Substitutions in a minibinder against a DUF3227 domain

The target is a DUF3227 domain-containing protein from the TACK group of archaea; the sequence may cover just one domain.

Target sequence: MANWGARRGFVEVLRHVFRRFLCSSLGESAGEAVLFFLERDLGRDPFEVLWDDPGAFYSALERIFGAGAKVIMNILTAGVNGECGLNMSPERFIELMRSGSVKEIQSLLRKIAESYKSKEDGTK

The starting design is a helical minibinder of 81 residues: ESYLEKLLKRIKKYLDKGSDEEKLEAVMELKEGLIDLIDYYIKEGKGDKKEAEKEKKEIEEIFDEAWEKYKKKEKKKKKKK

Computed backbone of the complex, before any changes:
């Protein structure tokens, strides 16, 4: 349980980031519908699944969208890059998810969460 | 800039990355999946039905516009062979 607290914090931030970009990219109804389906299909919080089992997360997208899963990941990654000041490759992200590269996906997800927190930390 | 303008730009950019028939199919599968999910969401008593129906029409129009433009490009590529 050494990283349990850090995991929860990252997952919470990731949920807010991806929900925001889904809805701002696709419209509120479409964005909320995607998240609603993912939770029902996976039986738990989709962003906990993304963290623990990224292959399962991507498989759920493929059940809805088929080849369109790649397109939605491109759209989401563009939104995250623009808002968080990152330069992630959607193709690499997809490949890491499909290959089940949990440690490498978690490294990318930490980068997203940390970049978002830095922008939201407007104490100064 | 509206979410529709952003969505159209991102679809066009995805297709412009050396678009081919496989990319066009993927874009249309995303459209179909989004429509189905909005319908599912409404059937579950979620969201605002009137706004969701409006969004469905807007999404259909955006994806159809992107598809028609790039379908012509893919036809021309096949004729060159």
């Amino acid at each position: 349980m050494a990283n349990w607290g850090a995991r929860r914090g990252f997952v919470e931030v990731l949920r807010h980031v991806f929900r925001r970009f889904l809805c701002s990219s696709l419209g509120e109804s479409a964005g909320e519908a995607v998240l609603f389906f993912l939770e029902r299909d996976l039986g738990r919080d989709p962003f906990e699944v993304l963290w623990d089992d990224p292959g399962a997360f991507y498989s759920a997208l493929e059940r809805i969208f088929g080849a369109g899963a790649k397109v939605i990941m491109n759209i989401l990654t563009a939104g995250v890059n623009g808002e968080c000041g990152l330069n992630m490759s959607p193709e690499r992200f997809i490949e890491l998810m499909r290959s089940g590269s949990v440690k490498e996906i978690q490294s990318l997800l930490r980068k997203i969460a940390e970049s978002y927190k830095s922008k939201e930390d407007g104490t100064k | 800039e509206s979410y529709l303008e952003k969505l159209l730009k991102r679809i066009k950019k995805y297709l412009d990355k050396g678009s081919d028939e496989e990319k066009l199919e993927a874009v249309m599968e995303l459209k179909e999946g989004l429509i189905d999910l909005i319908d599912y969401y409404i059937k579950e008593g979620k969201g605002d039905k009137k706004e969701a129906e409006k969004e469905k029409k807007e999404i259909e129009e955006i994806f159809d516009e992107a598809w028609e433009k790039y379908k012509k490009k893919e036809k021309k590529k096949k004729k060159k062979k």

The site is mostly helical, spanning target residues S24 to R40 and I64 to G79. Binder helix 2 lies across it, flanked by helices 1 and 3. All structures and binding outcomes here are computed, not measured. Each trial is compared with the parent, the best design up to that point, and substitutions always refer to the binder.

Trial 1. G33N is predicted to be unfavorable for binding. The glycine, in helix 2, only grazes target I64 and F65, whereas asparagine rests against F65 and hydrogen-bonds to its backbone. The added contacts do not explain the loss, though burying a polar amide beside hydrophobic residues may cost more than one bond returns. The starting design remains the parent.

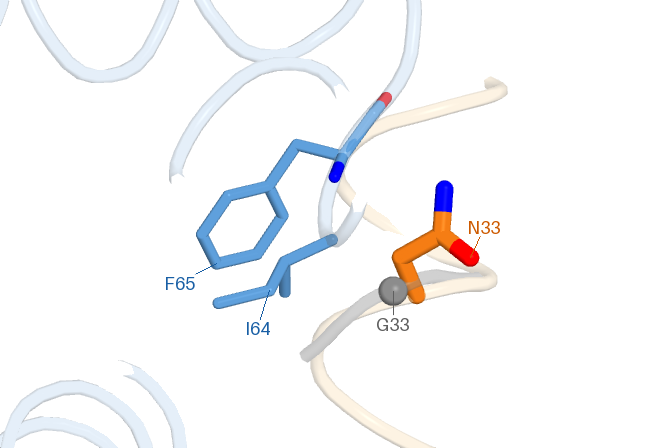
G33N beside target I64 and F65, with the old residue in gray, the new one in orange and the target's residues in blue. Each close-up shows one of several predicted models, with close polar atoms joined by dashes; the description keeps to bonds found in a majority of the models.

Trial 2. In silico, L7F+R10K+V27I should sharply lower affinity, and no reliable complex is obtained. In the parent's helix 1, L7 sits at the edge of target S25, L26 and I75, while R10 hydrogen-bonds to target S25 and lies against I75 and A78. V27, in helix 2, meets target V71. Larger side chains at 7 and 27 may crowd the interface, but no single cause can be assigned.

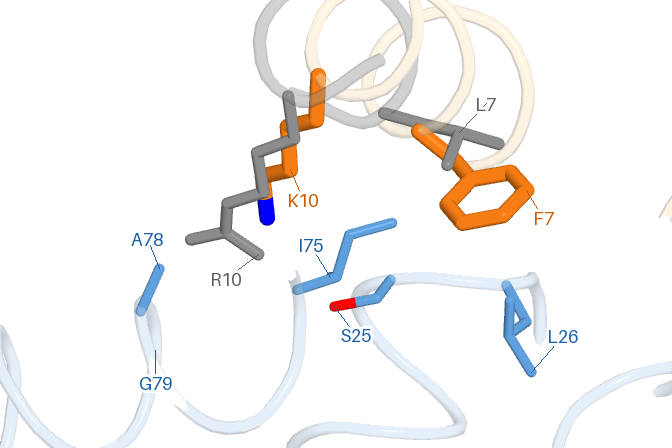
L7F and R10K with target S25, L26, I75 and A78.

Trial 3. For L7P+G33P+I59V, the computed call is strongly unfavorable, again without a dependable binding mode. All three original residues, one in each helix, touch the target only lightly. Proline lacks the backbone NH that a helix needs, so disruption of helices 1 and 2 is a likelier explanation than lost contacts.

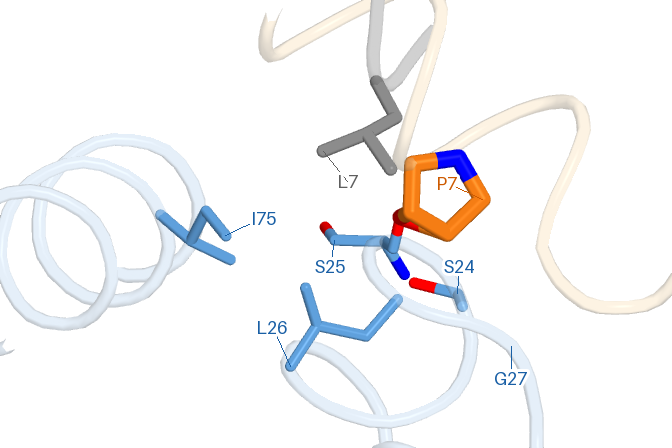
L7P near target S25, L26 and I75.

Trial 4. L37F+I38L+E44P is predicted to be highly unfavorable, and the binder cannot be placed with confidence. In the parent's helix 2, L37 nestles among target A33, V34, F37, I64 and F65, I38 touches target A30, and E44 forms a salt bridge with target R40. Phenylalanine may overfill the hollow, or proline may distort the helix.

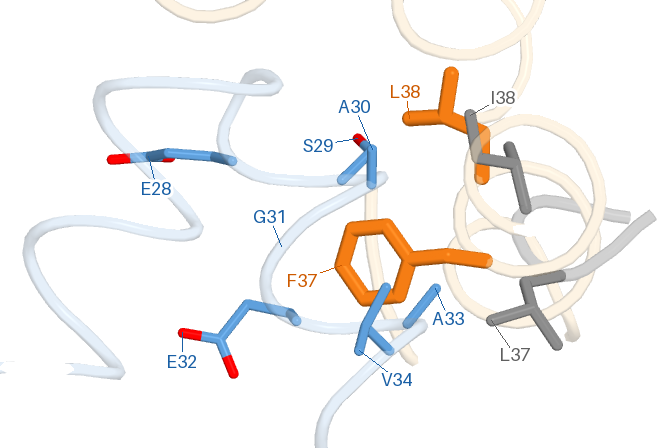
L37F and I38L, overlaid on the parent's pose, near target S29, A30, A33 and V34.

Trial 5. In silico, Y3W+K17Q+E29S should raise affinity. W3 covers target L26 and G27 as the tyrosine did, and loop residue 17 stays marginal to target N74 and E91. In helix 2, E29 hydrogen-bonded to the backbone of target A67, while serine only brushes F65, A67 and G68. Binder Y40 also loses target F37, and binder E55 loses a bond to target A30. The contacts do not account for the gain. This variant becomes the parent.

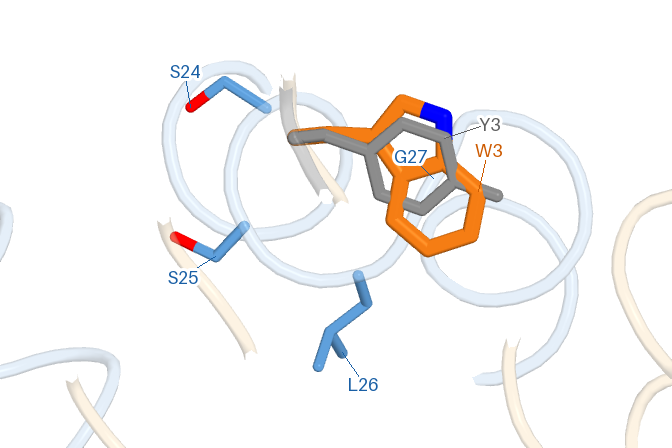
Y3W next to target L26 and G27.

Trial 6. For the reversion W3Y, the computed call is neutral. Either ring covers target L26 and G27, and binder I38 loses its contact with target S29 at no evident cost. The preceding gain therefore probably owes more to K17Q, E29S or both than to tryptophan. The parent keeps W3.

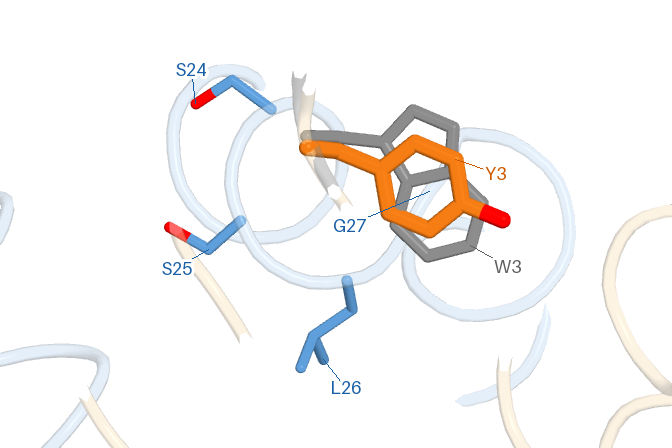
W3Y next to target L26 and G27.

Trial 7. L30I+L34F+E44R is predicted to be strongly unfavorable. In helix 2, L30 contacts target F65, V71 and I72; isoleucine keeps V71 and meets G68 but loses the other two. F34 adds target A30 to the leucine's contacts with L26 and F65. R44 replaces the salt bridge to target R40 with a nearby like charge. Poorer hydrophobic fit and repulsion may both contribute.

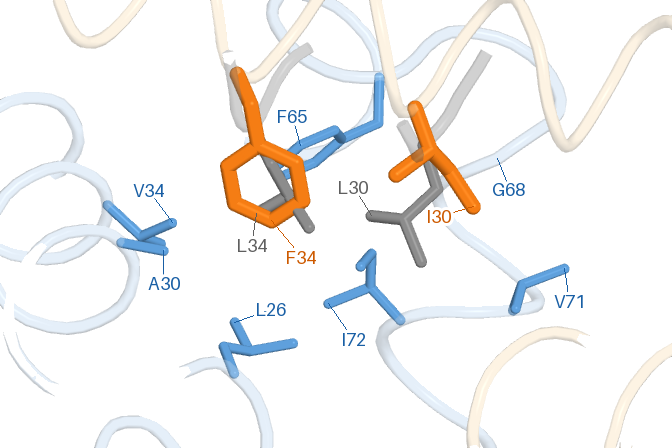
L30I and L34F among target L26, A30, F65, V71 and I72.

Trial 8. In silico, R10L+S29N+Y40D should leave affinity about the same. L10 keeps target I75 but gives up A78 and the hydrogen bond to target S25. N29 remains peripheral, and D40, in helix 2, touches target F37 in place of F36. Binder Y41 also gains target F37. These positions appear tolerant, although opposing effects could cancel. The parent is unchanged.

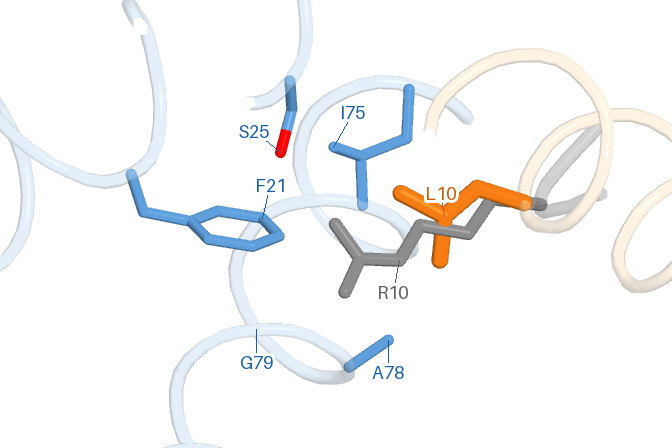
R10L near target S25, I75 and A78.

Trial 9. For R10Y+L30M+L34N, the computed call is unfavorable. Y10 retains target I75 and A78 without bonding to S25, and M30 extends the leucine's contacts to target I75. N34 scarcely reaches target L26 and F65, against which L34 was seated. A polar residue on this hydrophobic patch is a plausible cause, but it is not tested alone.

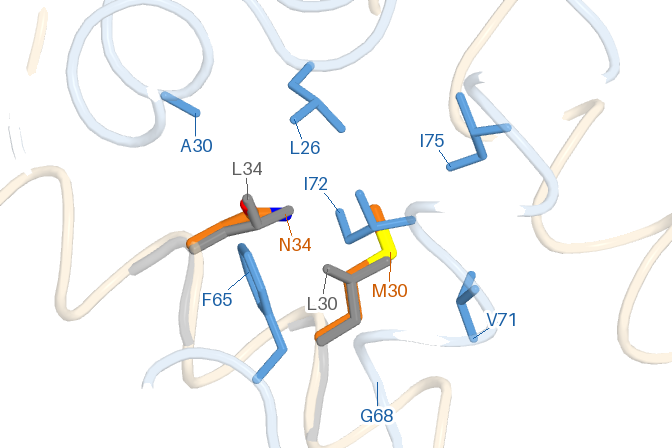
L30M and L34N among target L26, F65, V71, I72 and I75.

Trial 10. E51K is predicted to be favorable for binding. The glutamate, in helix 3, makes only a glancing contact with target S29. Lysine lies along target E28 and forms a salt bridge with it, while binder E55 loses contact with target G27. Exchanging a negative charge for a positive one near this acidic residue probably explains the gain. The variant becomes the parent.

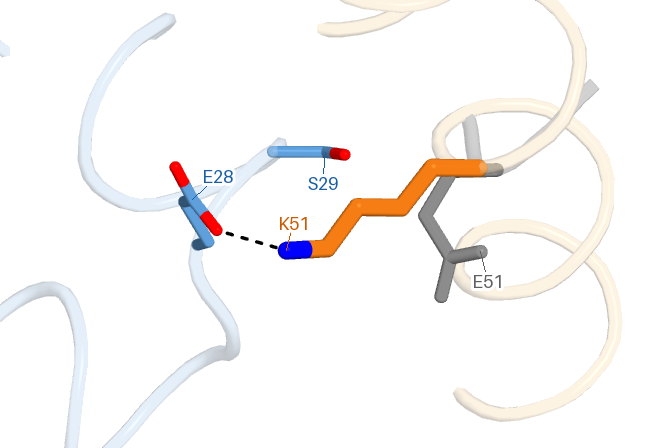
E51K beside target E28 and S29.

Trial 11. In silico, E44S should not appreciably alter affinity. Serine still touches target F36 but cannot form the salt bridge with R40, and binder I38 slips off target S29. The bridge thus seems to contribute little, perhaps because water competes for charges at the rim of an interface. The parent keeps E44.

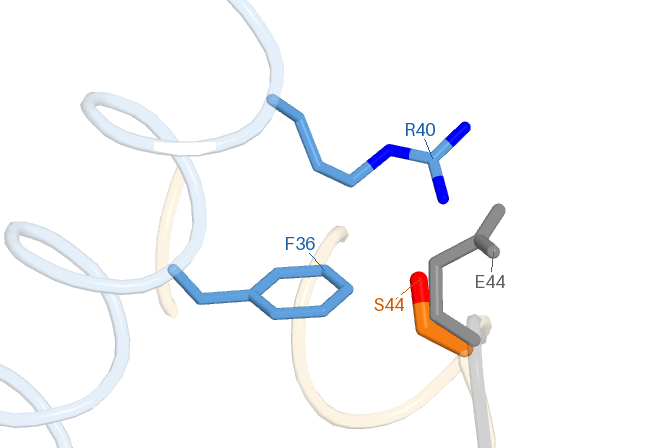
E44S beside target F36 and R40.

Trial 12. For L30F+L37I+A52M, the computed call is unfavorable. F30 adds target L26, G68 and I75 to the leucine's contacts, whereas I37 loses target F65. In helix 3, M52 presses on target S29, which alanine hardly reached, and binder I38 and E55 no longer pack against that serine. The broader reach of F30 brings no net benefit in this combination.

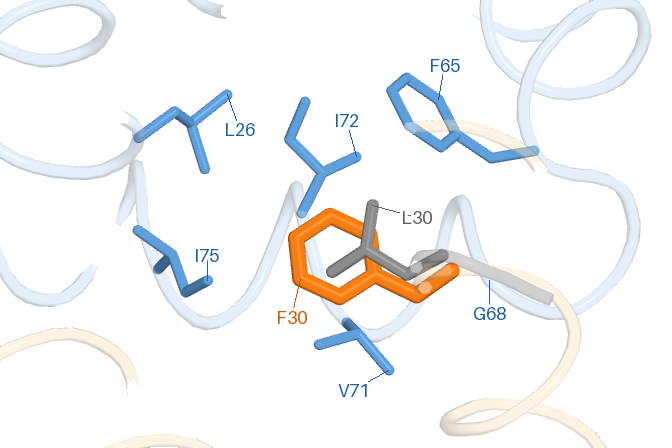
L30F among target L26, F65, V71, I72 and I75.

Trial 13. A52L is predicted to be strongly unfavorable. Leucine, like methionine, makes firm contact with target S29. Binder S29 gains target A67, but binder I38 loses both target S29 and A30. Position 52 appears to have little room, and a bulky side chain may wedge the neighboring helix 2 away from the target.

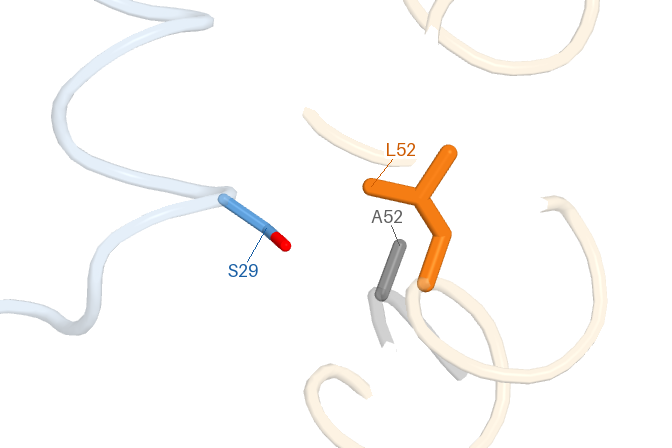
A52L beside target S29.

Trial 14. In silico, E55Q should lower affinity. In helix 3, E55 hydrogen-bonds to the target's S29 side chain and to the backbone of its E28 and S29. Glutamine preserves these bonds and adds contact with target G27, but binder K51 no longer lies along target E28. A charged carboxylate may be the stronger acceptor here, and may also help position K51 one helical turn away.

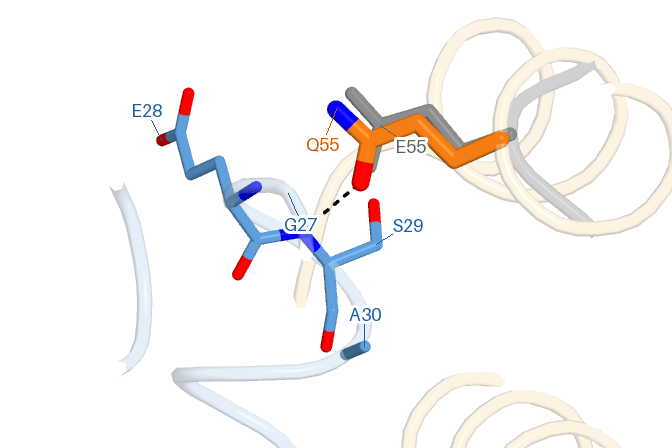
E55Q with target G27, E28, S29 and A30.

Trial 15. For L30R+Y41A+E55S, the computed call is strongly unfavorable, and no credible complex emerges. Arginine brings a charge to the position facing target F65, V71 and I72. Alanine removes the helix 2 ring that covered target E32, A33 and F36, and serine is probably too short to reproduce the bonds of E55. Any of these could contribute.

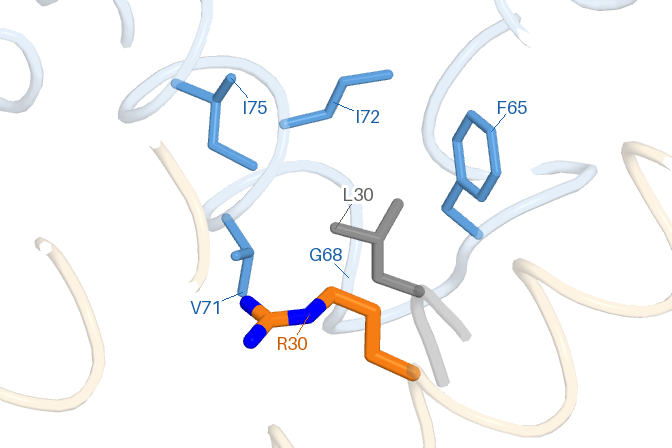
L30R, overlaid on the parent's pose, near target F65, V71 and I72.

Trial 16. V27A+Y41K+E55Q is predicted to be highly unfavorable. Residue 27 has little contact with target V71 before or after. K41 keeps target E32 and A33 but loses F36, and Q55 now bonds only to the backbone of target S29 and A30. Binder R10 also loses target A78. The drop exceeds that of E55Q alone, suggesting a further cost from the missing ring, the smaller residue 27 or both.

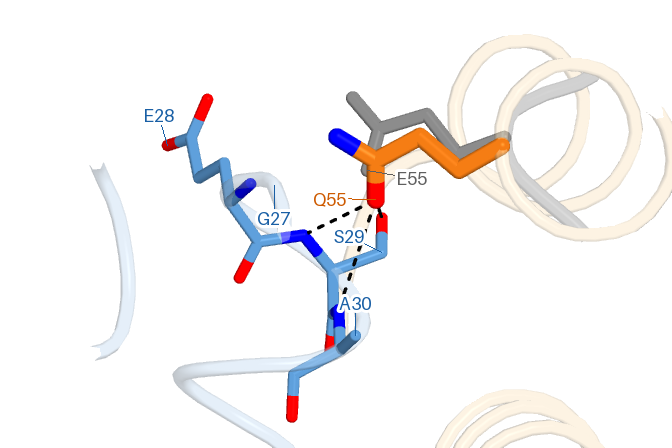
E55Q with target G27, E28, S29 and A30.

Trial 17. In silico, R10L should leave affinity essentially unchanged. As in trial 8, leucine keeps target I75 while losing A78 and the hydrogen bond to S25. With the substitution isolated, that bond appears dispensable, at least when a hydrophobic side chain still covers I75. The parent keeps R10.

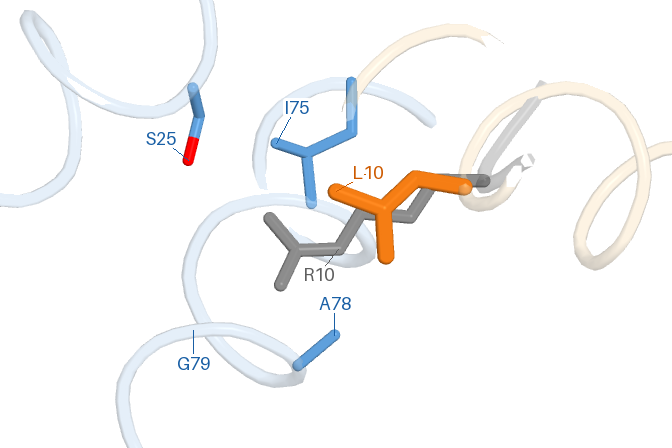
R10L near target S25, I75 and A78.

Trial 18. For Y14F+I38L+Y41I, the computed call is unfavorable. F14, in helix 1, preserves contact with target V71 and N74, and L38 with target S29 and A30. I41 retains only target A33, losing E32 and F36, and binder E44 parts from target F36 and R40. Loss of the ring at 41 is the likeliest cause, although it is not isolated.

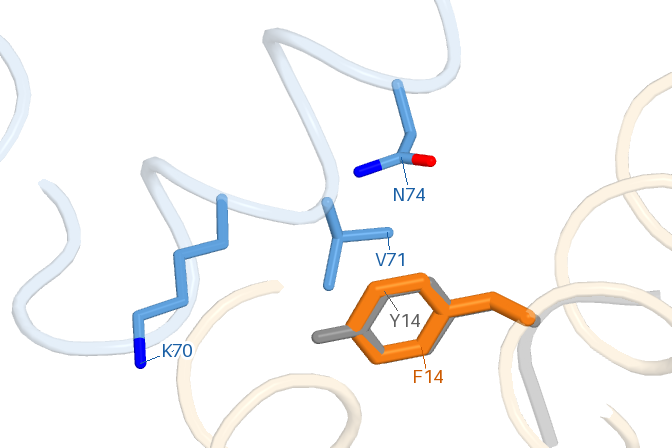
Y14F beside target K70, V71 and N74.

The best design is the variant from trial 10, carrying Y3W+K17Q+E29S+E51K. It is predicted to bind better than the starting design, with a confidently modelled interface in which binder S29 hydrogen-bonds to the backbone of target F65.

Final sequence: ESWLEKLLKRIKKYLDQGSDEEKLEAVMSLKEGLIDLIDYYIKEGKGDKKKAEKEKKEIEEIFDEAWEKYKKKEKKKKKKK

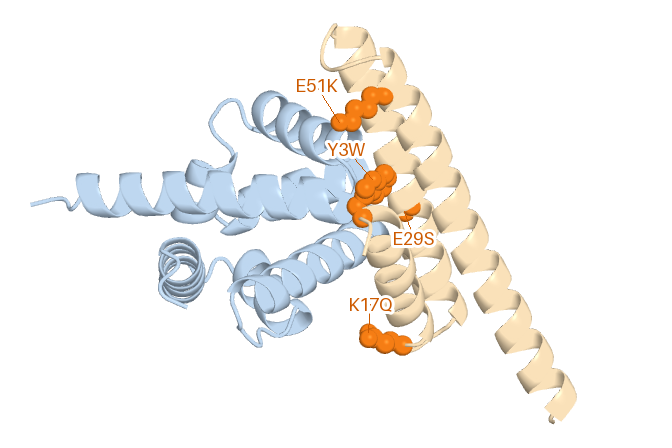
The final complex, with the target in pale blue, the binder in pale orange and side chains that differ from the start as orange spheres.

The predictions favor a hydrophobic face on helix 2, with binder L30, L34 and L37 converging on target F65 and its neighbors, and an aromatic Y41 over target E32, A33 and F36. Every variant that changes these positions is predicted to bind worse, though each carries other substitutions as well. Single substitutions give firmer evidence in helix 3, where the predictions favor lysine at 51 to pair with target E28, a small residue at 52, and glutamate at 55 to bond around target S29.

Binder position 3 accepts tyrosine or tryptophan, position 10 arginine or leucine, and position 44 glutamate or serine. The predictions argue against asparagine at 33, bulk at 52 and glutamine at 55. On evidence from combined substitutions, they also discourage helical prolines, polar or charged residues on the hydrophobic face, and a positive charge beside target R40.